# Substitutions in a nanobody against a Pacificibacter ABM domain-containing protein

The target, an ABM domain-containing protein from Pacificibacter: MKNIQIVETVTFRSFAGGNPQAVAQASNAMTPFLVRQTGFISRRLPVGDDGIWLDHVQWANMDAAQAAAKAISSAPKAETLLALIDIQSATMRHDTLINAQAT

The starting nanobody, numbered sequentially like the target: EVQLQESGGGLVQAGGSLRLSCAASGRTFGTYDTGWFRQAPGKEREFVAEIDLFGSSIYYADSVKGRFTISRDNAKNTVYLQMNSLKPEDTAVYYCAAQRLRSDDYDYWGQGTQVTVSS

Structure prediction before any mutation:
Amino acid sequence: MKNIQIVETVTFRSFAGGNPQAVAQASNAMTPFLVRQTGFISRRLPVGDDGIWLDHVQWANMDAAQAAAKAISSAPKAETLLALIDIQSATMRHDTLINAQAT
Amino acid sequence: EVQLQESGGGLVQAGGSLRLSCAASGRTFGTYDTGWFRQAPGKEREFVAEIDLFGSSIYYADSVKGRFTISRDNAKNTVYLQMNSLKPEDTAVYYCAAQRLRSDDYDYWGQGTQVTVSS
């Protein structure tokens, strides 16, 4: 059975206040939870000049992404991050990773 | 506190389709999973479908897989249940429910919407 790697992206705006360091810190607090999830590969959290954040997470397969999403409901640090996210602005996708290169 | 209101129920012929809506009001950041349940007369409430806050974790009961689709529109604070290929055995009151972060139970429930599928 081959593993089809998945890229999970969430785009969102933070609540007004313009504190990108608070978002970054709350996101970084999730790292211990994420690295323990089976199938976690990588995470990047850029923000655009327009104020849109993109949380980019790579998973070994869709089952890993779904299991992590279920486990996050029990993660203590998730509440702090979710409080900073304007959920009504948020969208999520799961995409098949076809190719990746790093230098 | 979250309050949930279902809509979109009604009478439909077998093979038909309906879309249920679950509109959430209040502060939703403390809720993570939203689900649909159904209860036919004289039967226990049964799980139908579940979606997390971002749509990355979706589960269906075996009896509805391939026919029902759960989705959400966070801009409208609404979760949907698209029900296709309806059968008389899908007849029930449909409830939406929401689960708080770090809770083992669904904590908030709507009042239900009736779906009746005639043959």

Every structure and binding outcome here is computed, and none is measured.

## F54L

The starting design, the first template, has no reliable pose, so its CDR2 residue Phe54 has no assignable contacts. Does F54L do anything to predicted binding?

Yes, it weakens it. The pose remains uncertain, so contacts cannot say why.

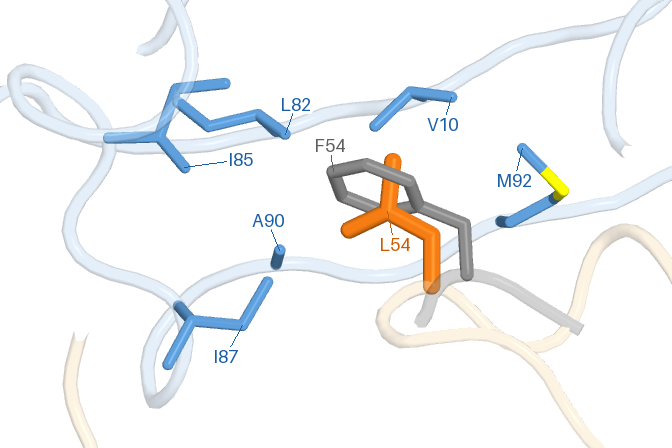
F54L near target Val10, Leu82, Ile87 and Met92, with the old side chain gray, the new one orange and target residues blue. In every panel, a dashed line is a polar contact in that particular model; the text goes by what most predictions agree on, which may be fewer bonds.

## Y32L + D52E + S57D

Binder Tyr32 in CDR1 and Asp52 and Ser57 in CDR2 also lack established partners. What happens to predicted binding in this variant?

It goes down. Again no dependable pose emerges to explain the loss.

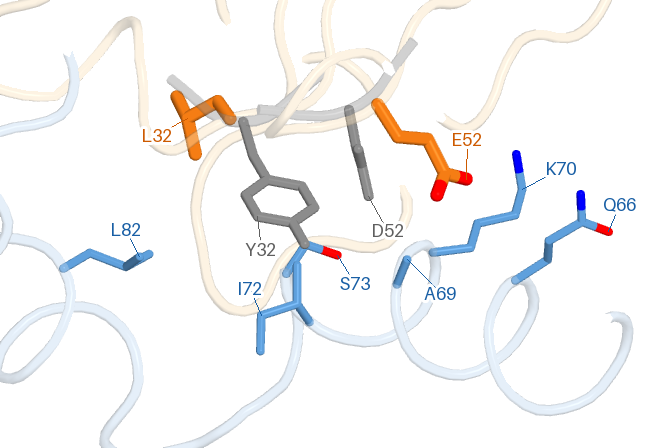
Y32L and D52E near target Ala69, Lys70, Ile72 and Ser73.

## D33I + D52N

Binder Asp33 in CDR1 and Asp52 have no defined contacts yet. Could replacing both cost the binder some predicted grip?

No, the grip tightens, and this variant becomes the template. A credible pose appears, with Ile33 grazing target Ser73 and Asn52 grazing target Ala69. Contacts this light suggest that shedding two negative charges, which are costly to bury, may matter more than new packing.

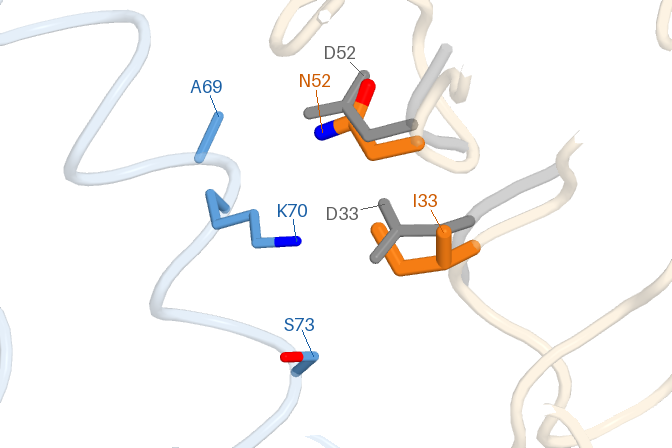
D33I and D52N near target Ala69, Lys70 and Ser73.

## F54S + L101M

Binder Phe54 now packs against target Val10, Leu82, Ile87, Ala90 and Met92, while CDR3 Leu101 meets target Ser73, Glu79 and Leu82. Does this pair improve predicted binding?

No, it is far worse, and the pose becomes unreliable. Small, polar serine probably suits the hydrophobic patch poorly, though Met101 may contribute.

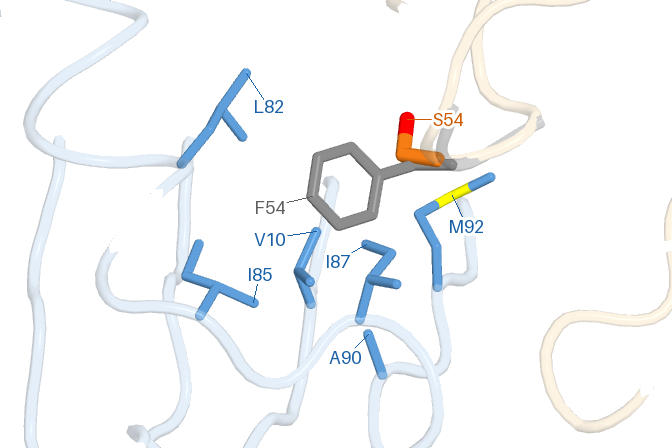
F54S laid onto the template's pose, near target Val10, Leu82, Ile87 and Met92.

## F54L with Ile33 and Asn52

Binder Phe54 still occupies that hydrophobic patch. Does leucine improve the modelled fit in this template?

Yes, predicted binding improves, and F54L is carried forward. Leu54 packs only against target Val10, and binder Tyr59 leaves target Gln66, so contacts do not explain the gain. The same substitution hurt the starting design, so its value evidently depends on the surrounding sequence.

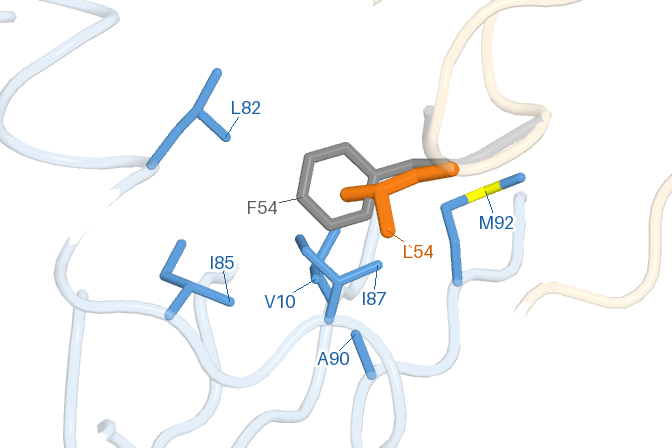
F54L near target Val10, Leu82, Ile87 and Met92.

## F29W + I33P

In the template's CDR1, Phe29 rests on target Leu82 and Ala83, and Ile33 on target Lys70. Does this pair affect predicted binding?

Yes, it weakens it greatly, leaving no trustworthy pose. Tryptophan may be too bulky, or proline may distort the backbone beside binder Tyr32.

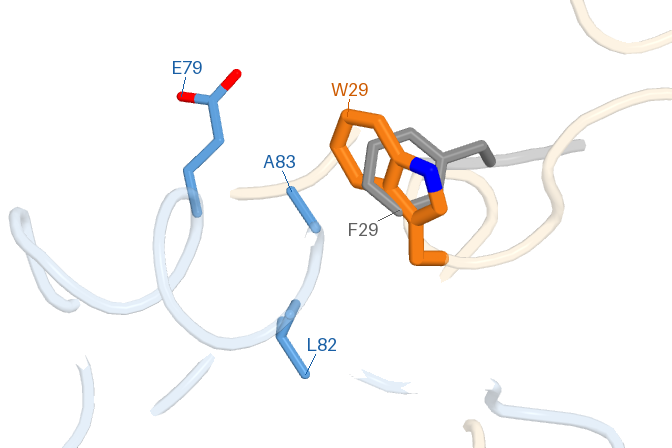
F29W near target Glu79, Leu82 and Ala83.

## L53M + I58F + L101I

In CDR2, Leu53 touches target Ile87 and the Ile58 backbone hydrogen-bonds to target Gln66. Binder Leu101 lies against target Ser73, Glu79 and Leu82. What happens to predicted binding?

It drops sharply, and the pose shifts. Met53 moves to target Leu82, Ile101 trades target Leu82 for Ala78, and Phe58 makes no lasting contact. Binder Arg27 and Thr31 gain packing, but binder Tyr32 loses its hydrogen bond to target Ala69 and its contact with Ile72. The lost hydrogen bonds plausibly outweigh the new packing.

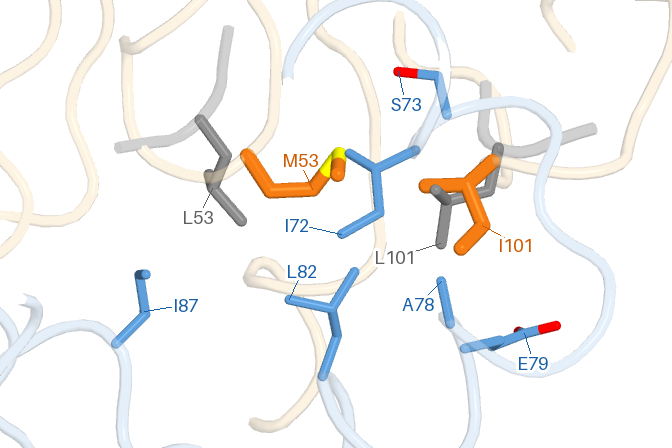
L101I and L53M near target Ser73, Ala78, Glu79, Leu82 and Ile87.

## F29S + G30S + T31V

Binder Phe29 touches target Leu82 and Ala83, while its CDR1 neighbors Gly30 and Thr31 have no steady partners. Could these substitutions loosen the predicted grip?

No, it tightens, and all three join the template. None of the new residues contacts the target consistently, so Phe29's packing appears dispensable. Any benefit may be indirect, perhaps through loop shape.

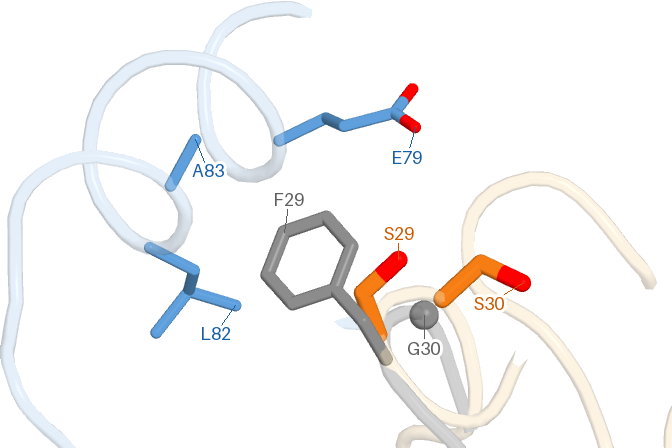
F29S and G30S near target Glu79, Leu82 and Ala83.

## L53I + D105R

Binder Leu53 packs against target Ile87, and CDR3 Asp105 has no stable contact. Is this variant predicted to bind better?

No, it stays about the same, and the template is unchanged. Ile53 keeps the hydrophobic contact, and Arg105 finds no partner. A new backbone hydrogen bond from framework Asn74 to target Gln88 brings no evident benefit.

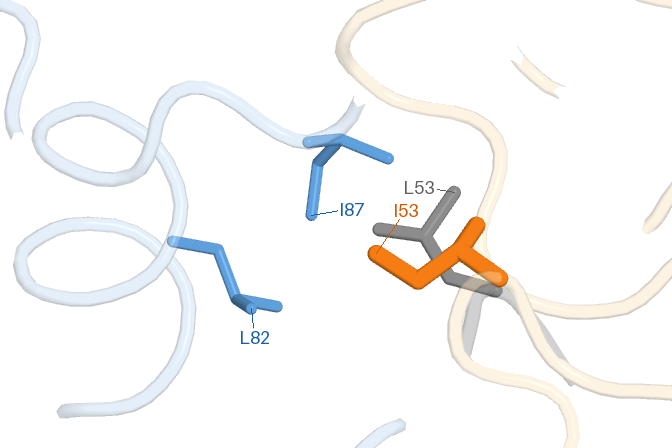
L53I near target Leu82 and Ile87.

## L54V + S57D + Y59R

Binder Leu54 touches target Val10. Binder Ser57 hydrogen-bonds to the backbone of target Gln66 and packs against Ala69 and Lys70, and CDR2 Tyr59 also leans on that lysine. Do these substitutions improve the modelled fit?

No, predicted binding worsens greatly, with no convincing pose. Valine has less reach, aspartate cannot donate serine's hydrogen bond, and arginine puts a positive charge near target Lys70. Any of these could be responsible.

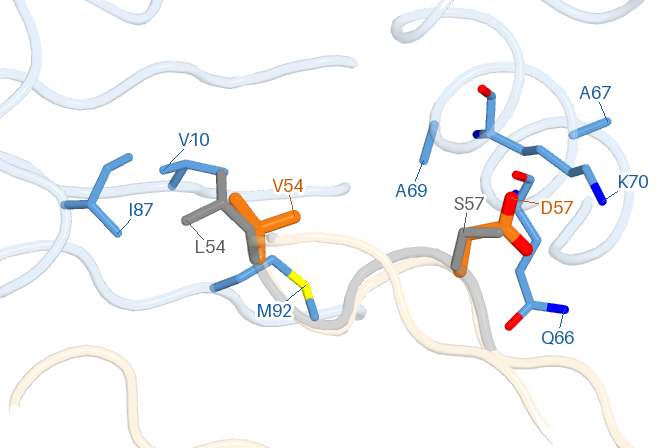
L54V and S57D laid onto the template's pose, near target Val10, Gln66, Ala69 and Lys70.

## Y32P + S56R + S57A

Binder Tyr32 hydrogen-bonds to the backbone of target Ala69 and packs against Ile72, Ser73 and Leu82. In CDR2, Ser56 touches target Met92 and Ser57 bonds to target Gln66. Does this trio alter predicted binding?

Yes, it weakens it severely, and the pose is no longer dependable. Two hydrogen-bonding hydroxyls and an aromatic ring disappear together, and arginine may crowd the space serine occupied.

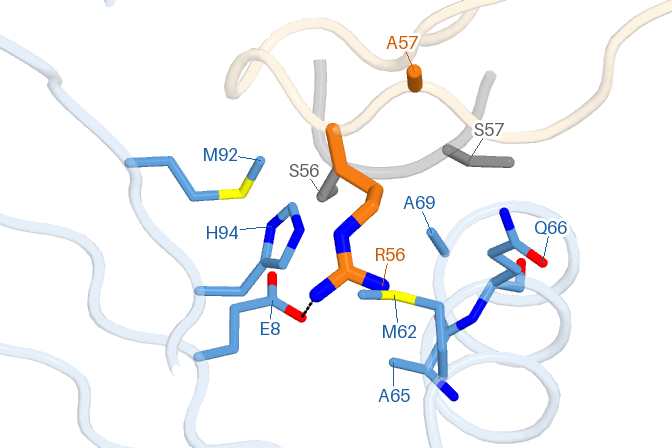
S56R and S57A near target Gln66, Ala69, Met92 and His94.

## L53I + R100V

Binder Leu53 sits against target Ile87, while CDR3 Arg100 has no regular partner. What happens to predicted binding?

It goes up, and both substitutions enter the template. Ile53 still touches target Ile87 and Val100 makes no steady contact, leaving the gain unexplained. The earlier neutral pair containing L53I hints that R100V matters, but neither is tested alone.

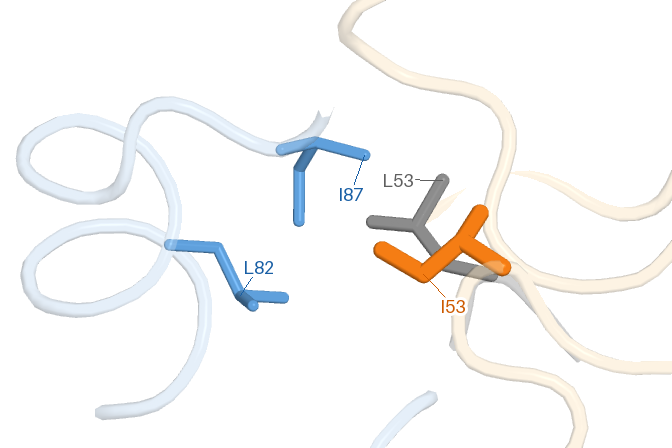
L53I near target Leu82 and Ile87.

## Y32L + S57T

Binder Tyr32 and Ser57 hydrogen-bond to the target backbone at Ala69 and Gln66, respectively, and both pack against that helix. Could this pair cost some predicted grip?

Yes, a great deal, and no reliable pose remains. Leucine lacks tyrosine's ring and hydroxyl. Threonine keeps a hydroxyl, but its extra methyl may fit poorly against the helix.

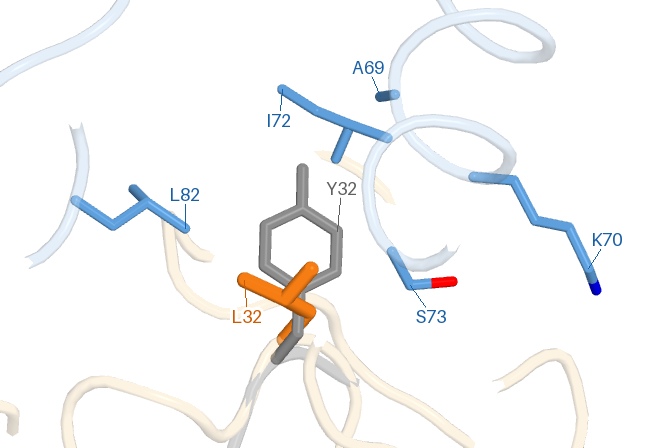
Y32L near target Ala69, Ile72, Ser73 and Leu82.

## Y59F

In the current template, Tyr59 packs against target Gln66 and Lys70 and hydrogen-bonds to the backbone of target Ala67. Does phenylalanine improve predicted binding?

No, it is worse. Phe59 preserves both packing contacts but loses the hydrogen bond. Because only the hydroxyl is removed, that bond is the likely reason tyrosine does better.

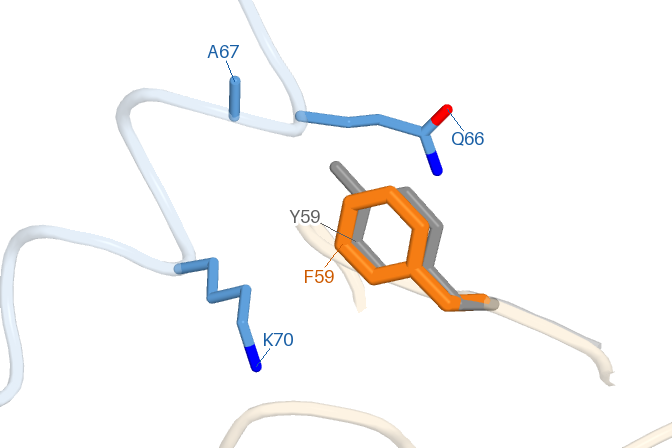
Y59F near target Gln66, Ala67 and Lys70.

## L54D + R102I

Binder Leu54 contacts target Val10, and CDR3 Arg102 shares a backbone-to-backbone hydrogen bond with target Ser73. Does this pair improve the modelled fit?

No, predicted binding is far worse, and the pose turns uncertain. Aspartate probably pays a penalty for bringing charge to a hydrophobic patch, while isoleucine could also disturb the CDR3 backbone.

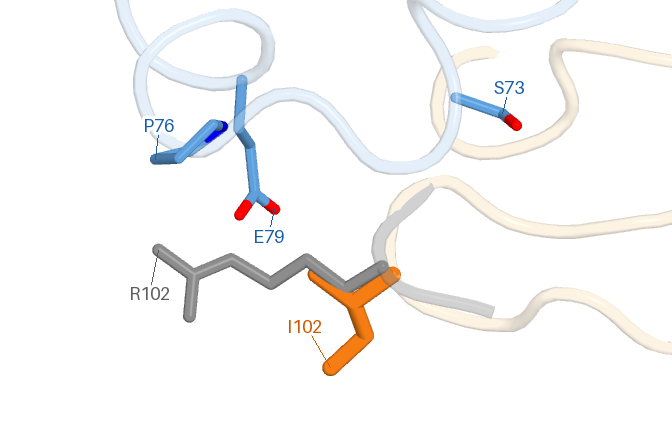
R102I laid onto the template's pose, near target Ser73, Pro76 and Glu79.

## I33F

Binder Ile33 now only brushes target Lys70 and Ser73. Does phenylalanine do anything to predicted binding?

Yes, it weakens it. Phe33 packs against target Lys70, but binder Tyr59 loses its contact with target Gln66. The larger ring may gain its own contact by unsettling nearby CDR2.

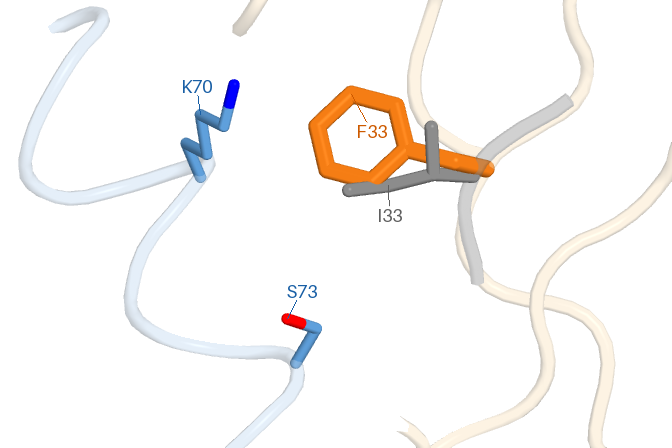
I33F near target Lys70 and Ser73.

## Y32F + I58N

Binder Tyr32 bonds to target Ala69 and packs against Ile72, Ser73 and Leu82, while the binder's Ile58 backbone bonds to target Gln66. What happens to predicted binding?

It falls steeply. Phe32 keeps the packing without the hydrogen bond, and Asn58 keeps the backbone bond. Framework Ala75 gains a backbone bond to target Gln88, but binder Ser57 loses target Lys70, and binder Tyr59 loses target Gln66 and Ala67. Either the missing hydroxyl or the polar residue at 58 could loosen CDR2.

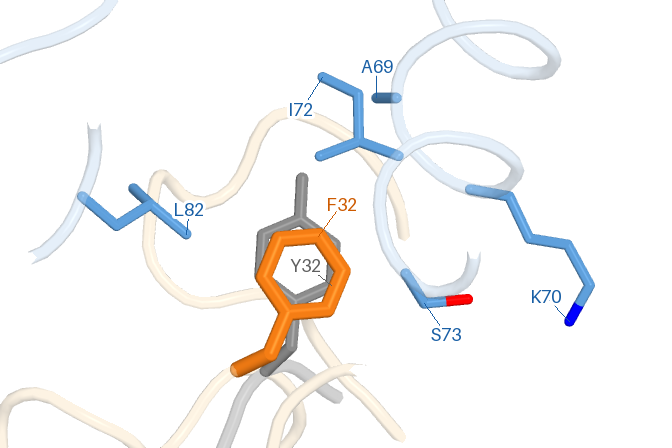
Y32F near target Ala69, Ile72, Ser73 and Leu82.

## The resulting design and what the target favors

The best design carries F29S + G30S + T31V + D33I + D52N + L53I + F54L + R100V. It has a confidently modelled interface and is predicted to bind far better than the start.

Its sequence: EVQLQESGGGLVQAGGSLRLSCAASGRTSSVYITGWFRQAPGKEREFVAEINILGSSIYYADSVKGRFTISRDNAKNTVYLQMNSLKPEDTAVYYCAAQVLRSDDYDYWGQGTQVTVSS

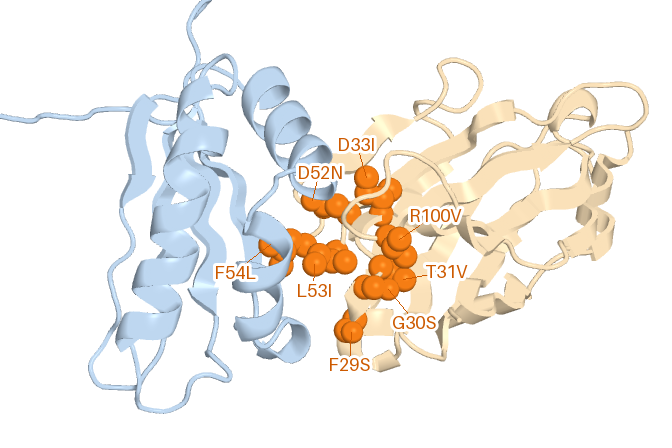
The final complex, with the target pale blue, the binder pale orange and side chains that differ from the start as orange spheres.

The predictions favor hydrogen bonds to the backbone of the target helix around Gln66 to Ser73, supplied by binder Tyr32, Ser57 and Tyr59. Only the hydroxyl at 59 is tested alone, but every variant replacing Tyr32 or Ser57 also fares worse. The backbones of binder Ile58 and Arg102 add bonds to this helix, and binder Glu50 forms a salt bridge with target Lys70.

Alongside these, the models favor aliphatic side chains: binder Ile53 on target Ile87, Leu54 on target Val10, and Leu101 on target Glu79 and Leu82. Binder Ser56 and Asn74 add packing against target Met92 and Ile87, respectively.

The predictions also favor uncharged residues at binder positions 33 and 52, changed together. They argue against phenylalanine at 33 and, on evidence from combined substitutions, against polar or charged residues at 54, replacing Ile58, and proline at 32 or 33.